Designing a minibinder for a response regulatory domain-containing protein

Target, a response regulatory domain-containing protein: MTTVLVADDDADIRDLVAFKLEQAGLEVITVGDGQAAVETARAHHPTLAVLDVSMPGLSGIDVCRMLRAEPGTADMLIIMLTARVQEQDVEGGFSAGADDYVTKPFSPRELVSRIQALLSRARA

Starting minibinder, 85 residues: SPPPEPGTPAGRRYKRMMKVFNAIDAPLFTKEVKINKFLKKALSPIKSKKLRDRIVFRLRVAVNNIVQAILRVALRILEKIFGLN

Here is the predicted structure of the unmutated complex.
Amino acid sequence: MTTVLVADDDADIRDLVAFKLEQAGLEVITVGDGQAAVETARAHHPTLAVLDVSMPGLSGIDVCRMLRAEPGTADMLIIMLTARVQEQDVEGGFSAGADDYVTKPFSPRELVSRIQALLSRARA
Amino acid sequence: SPPPEPGTPAGRRYKRMMKVFNAIDAPLFTKEVKINKFLKKALSPIKSKKLRDRIVFRLRVAVNNIVQAILRVALRILEKIFGLN
Repeated sequence: MTTVLVADDDADIRDLVAFKLEQAGLEVITVGDGQAAVETARAHHPTLAVLDVSMPGLSGIDVCRMLRAEPGTADMLIIMLTARVQEQDVEGGFSAGADDYVTKPFSPRELVSRIQALLSRARA
Repeated sequence: SPPPEPGTPAGRRYKRMMKVFNAIDAPLFTKEVKINKFLKKALSPIKSKKLRDRIVFRLRVAVNNIVQAILRVALRILEKIFGLN
């Protein structure tokens, strides 16, 4: 039932993250760039998207802004994978609208925990 | 076991413990990614794609099981250090 979109241009990271999330009981759709992330979010309406900031073409920030601007995806839960959370918050401002951030290098256990926390709060 | 309630002394110790745990897990995940990449490369000479993919998957599962076993031991040690068991 819960579907997570994972968008990251590094195939090895993308595949292993998907593996870890699937082991945690989540259904996962993976994409390798920001345009595919937007298209997939529009078509499949995942409950939550994990977006790498540094993707070719549309960055994760660009994707987040586009999803927030459309009524059909504006409420999608979004976690950003970023090199520096403080810099990301300052540069993009809270106007980008992500629900949470995880800094690289990251723990898959931490990522799963943050996903589950967001899903739990959204259901309340 | 379930985490202690946030805001309690045990909850604050748990938060600090998990910060240390995540600091162990993150670089271990980075190594796991590299191991999986190496294994795919090492198995590329296998002609049958079906056999190759099966072996890669089985090795990925095996590597994950080892990583999780290491993390379980680390967590048990950290729980004792932080007074949470």

The target's site has a hydrophobic center formed by Ile13, Leu16, Val17, Phe19, Pro105, Phe106 and Pro108. Its polar edges include acidic Asp10 and Asp12, along with Lys20, Gln23, Ser107, Arg109 and Glu110. The binder meets this surface with two helices.

Every structure here, and every rise or fall in affinity, is estimated by computation rather than measured. Each mutant is made from and compared with the current lead, which at first is the starting design.

What happens when binder Lys37, in the first helix, is mutated to Ala?

Result: Predicted affinity decreases sharply. Lys37 lies against target Asp12 and forms a salt bridge with it. Alanine has neither the reach nor the charge for this, and the mutant cannot be placed reliably on the target.

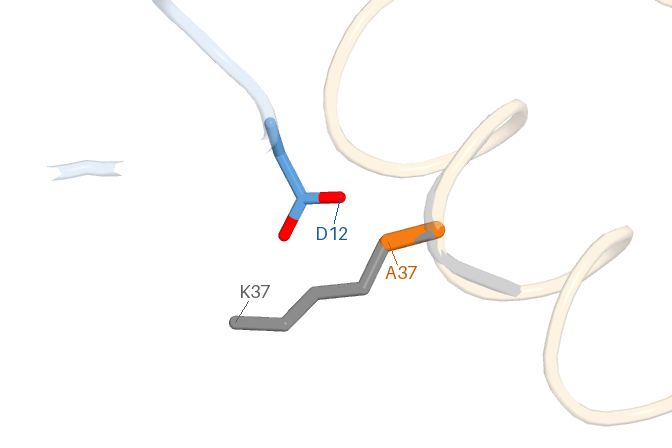
Lys37 to Ala, overlaid on the lead's pose, with the old side chain gray, the new one orange and target Asp12 blue. Only one of the repeated predictions is pictured each time, with dashes for its possible hydrogen bonds; a bond that most other predictions lack is treated as absent in the text.

How does the binder respond to Asp25 to Ala, in the same helix?

Result: It is a far poorer predicted binder. Asp25 hydrogen-bonds to target Ser107 and the backbone of Arg109. A methyl group can make neither bond, which may be why no dependable binding arrangement emerges.

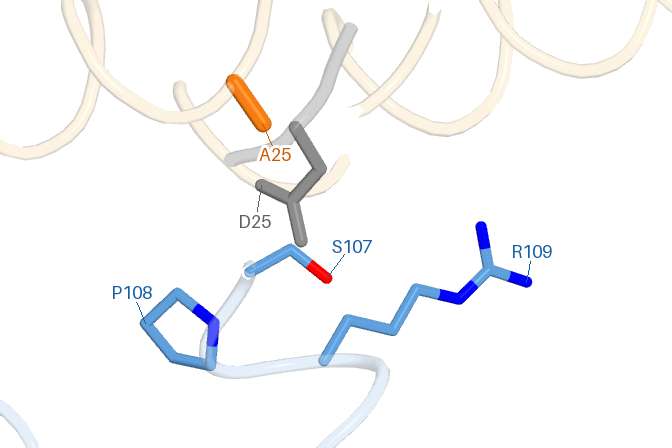
Asp25 to Ala, beside target Ser107, Pro108 and Arg109.

What does Phe29 to Val do, one turn further along the binder?

Result: The predicted loss is large. Phe29 sits among target Leu16, Val17, Lys20, Phe106 and Pro108. Valine is hydrophobic but probably too short to fill that space, and the mutant's placement is uncertain.

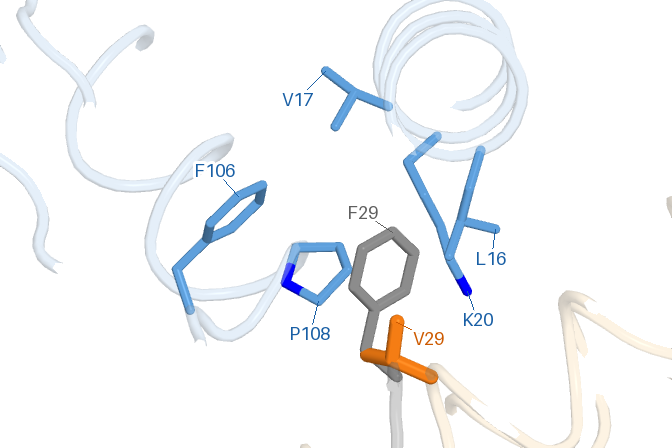
Phe29 to Val, among target Leu16, Val17, Lys20, Phe106 and Pro108.

What about binder Asp25 to Tyr?

Result: This is predicted to impair binding severely. A bulky ring replaces the compact carboxylate that engages target Ser107 and the Arg109 backbone, and no convincing complex is found. Together with the alanine mutant, this suggests a need for a small hydrogen-bond acceptor.

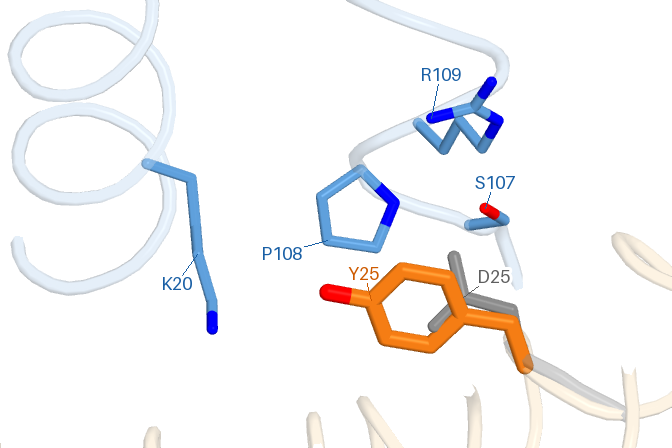
Asp25 to Tyr, with target Lys20, Ser107, Pro108 and Arg109.

How does binder Phe29 to Ser fare?

Result: The mutant is expected to be a much weaker binder, with no well-defined position on the target. Small, polar serine presumably leaves bare the hydrophobic center that the phenyl ring covers.

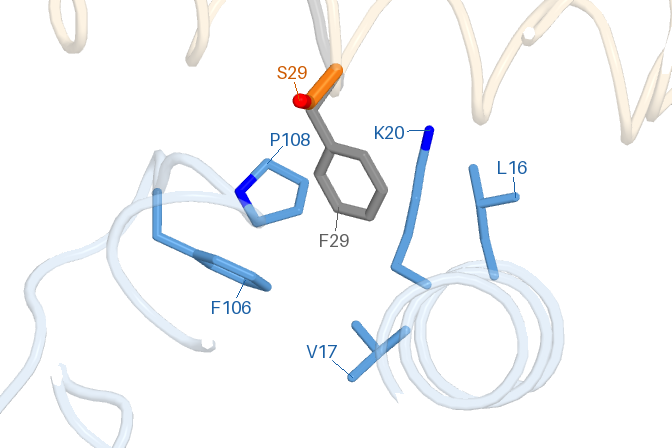
Phe29 to Ser, overlaid on the lead's pose near target Leu16, Val17, Phe106 and Pro108.

What follows from Glu32 to Asp in the binder's first helix?

Result: Predicted affinity falls steeply. Glu32 touches target Leu16 and forms a salt bridge with Lys20. Aspartate keeps the charge but is one carbon shorter, so reach may matter, although the mutant's own contacts cannot be trusted.

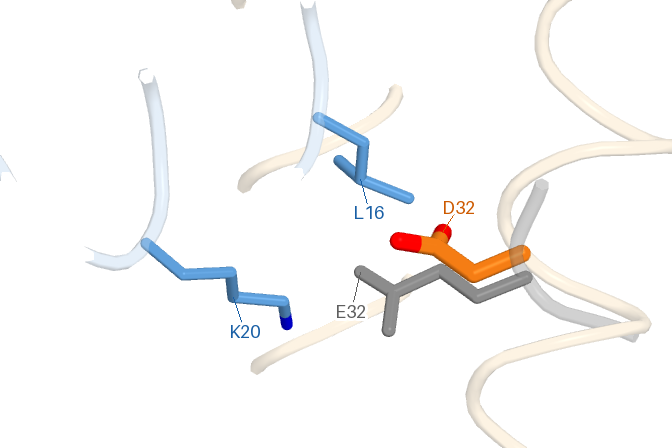
Glu32 to Asp, overlaid on the lead's pose by target Leu16 and Lys20.

What is the effect of binder Lys40 to Tyr, further along that helix?

Result: It brings a large predicted loss. Lys40 makes a salt bridge with target Asp12, which neutral tyrosine cannot replace. The mutant lacks a clear docking position, consistent with a role for positive charge at this edge.

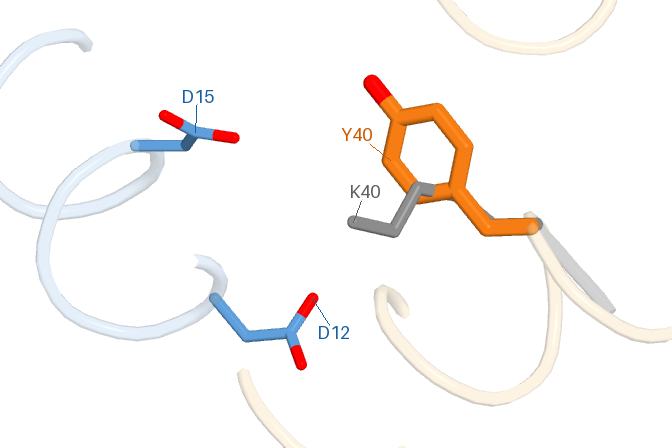
Lys40 to Tyr, overlaid on the lead's pose by target Asp12 and Asp15.

What if the mutation is Val33 to Ala, in the binder's first helix?

Result: This is a much poorer predicted binder. Val33 nestles against target Asp12, Ile13 and Leu16. Removing its branches probably loosens that packing, though no reliable complex is available to show it.

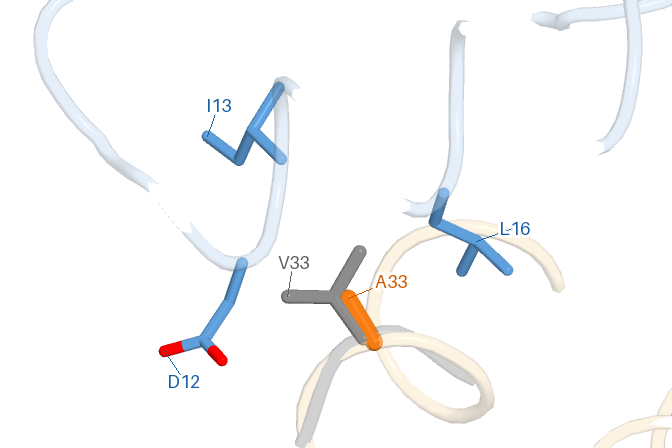
Val33 to Ala, overlaid on the lead's pose near target Asp12, Ile13 and Leu16.

How does Phe21 to Glu, earlier in that helix, affect the binder?

Result: Predicted affinity decreases greatly. Phe21 rests against target Arg109. Glutamate could in principle pair with arginine, yet the mutant finds no settled orientation. This position may prefer a nonpolar side chain.

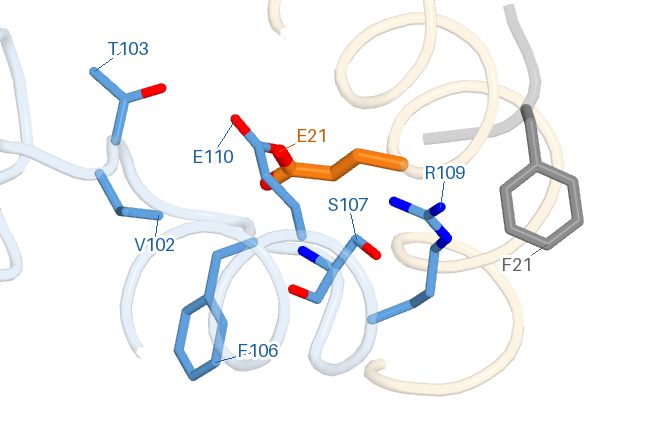
Phe21 to Glu, overlaid on the lead's pose near target Ser107, Arg109 and Glu110.

What does Asn64 to Leu do in the binder's second helix?

Result: It is predicted to impair binding greatly, and the starting design remains the current lead. Asn64 contacts target Phe19 and hydrogen-bonds to Lys20 and Gln23. Leucine is similar in size but cannot make those bonds, a plausible reason why the mutant's placement becomes doubtful.

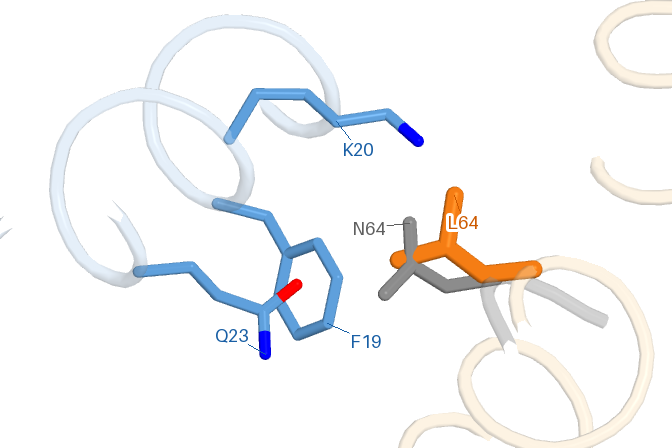
Asn64 to Leu, overlaid on the lead's pose by target Phe19, Lys20 and Gln23.

What comes of Asn36 to His in the binder's first helix?

Result: Predicted affinity increases, and this mutant becomes the current lead. Asparagine only grazes target Leu16, whereas the histidine ring packs against it, probably extending the covered surface. Binder Lys37 also gains a salt bridge with target Asp10, while binder Val33 loses contact with target Asp12.

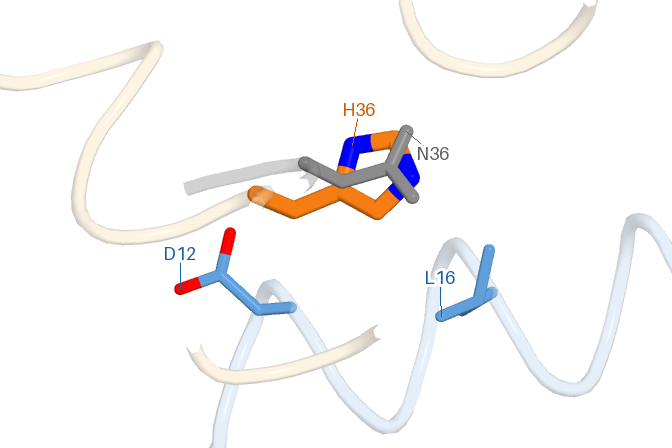
Asn36 to His, beside target Asp12 and Leu16.

With His36 in place, how does binder Glu32 to Met fare?

Result: It is expected to be a far weaker binder. Methionine contacts target Leu16 but gives up the salt bridge to target Lys20, and binder Phe29 loses touch with that lysine too. Added hydrophobic contact apparently cannot replace the charge pair.

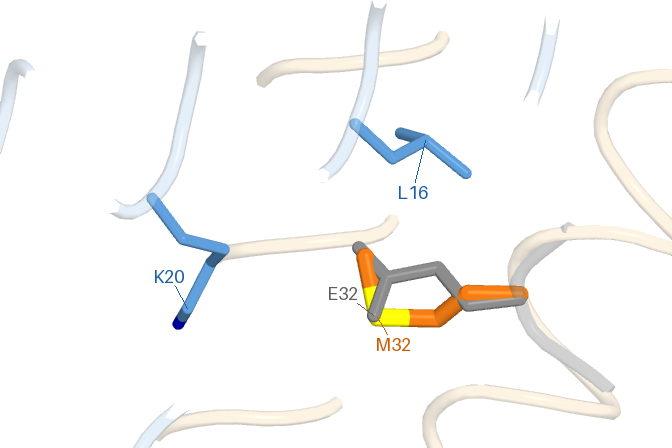
Glu32 to Met, beside target Leu16 and Lys20.

What happens with binder Lys37 to Tyr?

Result: There is a large predicted loss. The salt bridges to target Asp10 and Asp12 disappear, and tyrosine makes no lasting contact. The binder also shifts, and its Asp25 loses the hydrogen bond to the backbone of target Arg109. As with alanine here, the missing charge is a likely cause.

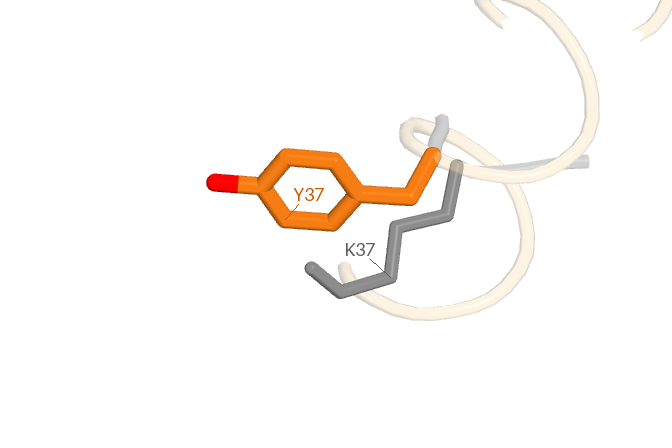
Lys37 to Tyr, with the earlier binder overlaid on the mutant's pose and no target residue near enough to draw.

What is the effect of Asn22 to Tyr in the binder's first helix?

Result: This is a better predicted binder and becomes the current lead, retaining His36. Asn22 touches target Ser107 and Glu110 and hydrogen-bonds to the serine. Tyrosine loses that bond but spreads across both residues and Arg109. Binder Asp25 also gains packing with target Pro108 and Arg109, plus a salt bridge to the latter. The broader contact seems to outweigh the lost bond.

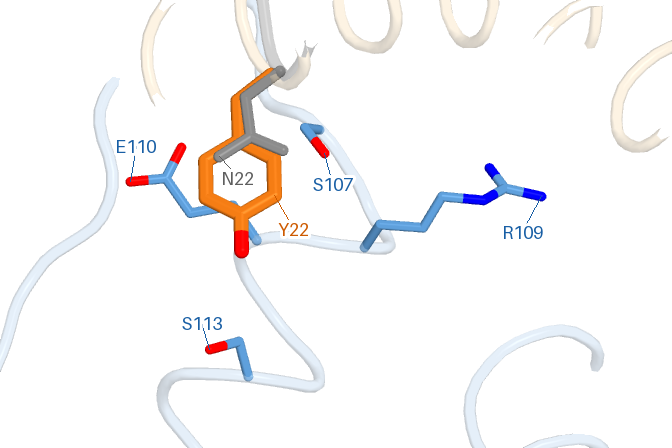
Asn22 to Tyr, with target Ser107, Arg109, Glu110 and Ser113.

How does the binder respond to Phe29 to Tyr?

Result: Predicted affinity drops sharply. The ring keeps its other target neighbors but loses Val17. Binder Asp25 also parts from target Pro108, binder Val33 from target Ile13, and binder Lys37 loses its salt bridge to target Asp12. The added hydroxyl may fit poorly in the nonpolar center, disturbing contacts along the helix.

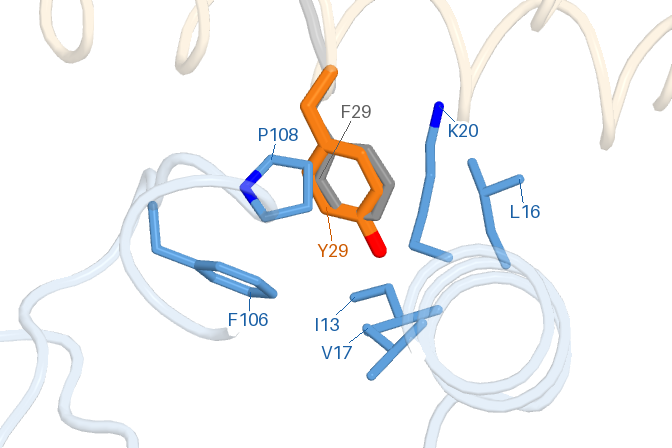
Phe29 to Tyr, among target Ile13, Leu16, Val17, Lys20, Phe106 and Pro108.

What about binder Tyr22 to Lys?

Result: The mutant is a far poorer predicted binder. Lysine forms a salt bridge with target Glu110 but no longer touches Ser107 or Arg109. Binder Asp25 also loses the contacts that arrived with Tyr22. Broad coverage appears to be worth more here than the new charge pair.

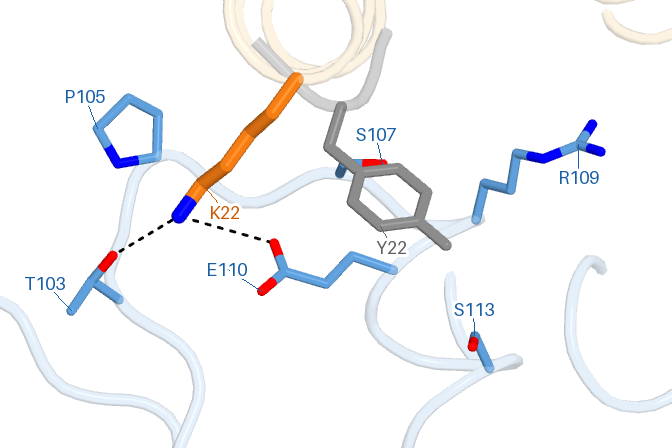
Tyr22 to Lys, near target Ser107, Arg109 and Glu110.

What does binder Phe21 to Leu do?

Result: It is predicted to improve binding, and joins His36 and Tyr22 in the current lead. Leucine only brushes target Arg109, where phenylalanine lies against it. Gln68 in the binder's second helix gains a hydrogen bond to that arginine, while binder Asp25 loses its salt bridge to it and its contact with target Pro108. A smaller nonpolar residue may let the arginine settle differently, but these mixed changes do not clearly explain the predicted gain.

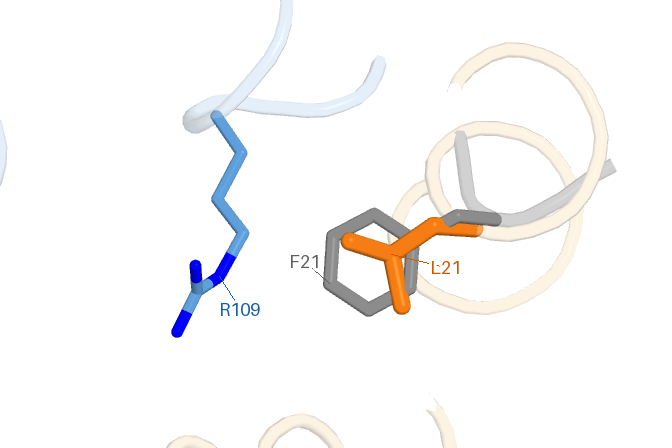
Phe21 to Leu, beside target Arg109.

The best design overall combines Phe21 to Leu, Asn22 to Tyr and Asn36 to His. It is a far better predicted binder than the start, with a confidently modelled interface.

Final sequence: SPPPEPGTPAGRRYKRMMKVLYAIDAPLFTKEVKIHKFLKKALSPIKSKKLRDRIVFRLRVAVNNIVQAILRVALRILEKIFGLN

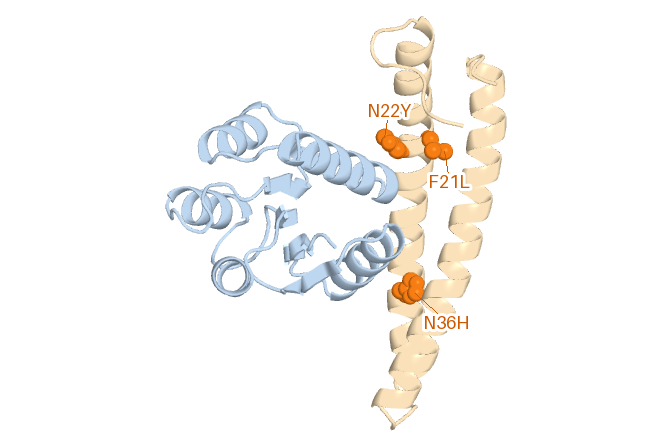
The final complex, with the target pale blue, the binder pale orange and side chains that differ from the start as orange spheres.

What does this target want from a binder?

The predictions favor a first helix that sets Phe29 and Val33 into the target's hydrophobic center, with binder Ala26 against target Pro105 and Phe106. They also favor rings on either side: binder His36 on target Leu16, and binder Tyr22 across target Ser107, Arg109 and Glu110. At binder position 21, nonpolar leucine is preferred despite little direct contact.

Around this core, the predictions favor polar groups of matching charge and length. Binder Asp25 bonds to target Ser107 and the Arg109 backbone, binder Glu32 reaches target Lys20, and binder Lys37 and Lys40 face the acidic edge around target Asp12. In the binder's second helix, Phe57, Arg60, Val61 and Asn64 cover target Phe19, with Asn64 also bonding to target Lys20, while Gln68 and Leu71 meet target Arg109. Only position 64 of that helix is tested by mutation.

The predictions argue against shrinking binder Phe29 or Val33, adding a hydroxyl to Phe29, shortening Glu32, removing the charge at 25, 32, 37 or 40, or making 64 nonpolar. They also disfavor glutamate at 21 and lysine at 22, even though each has an opposite charge nearby on the target.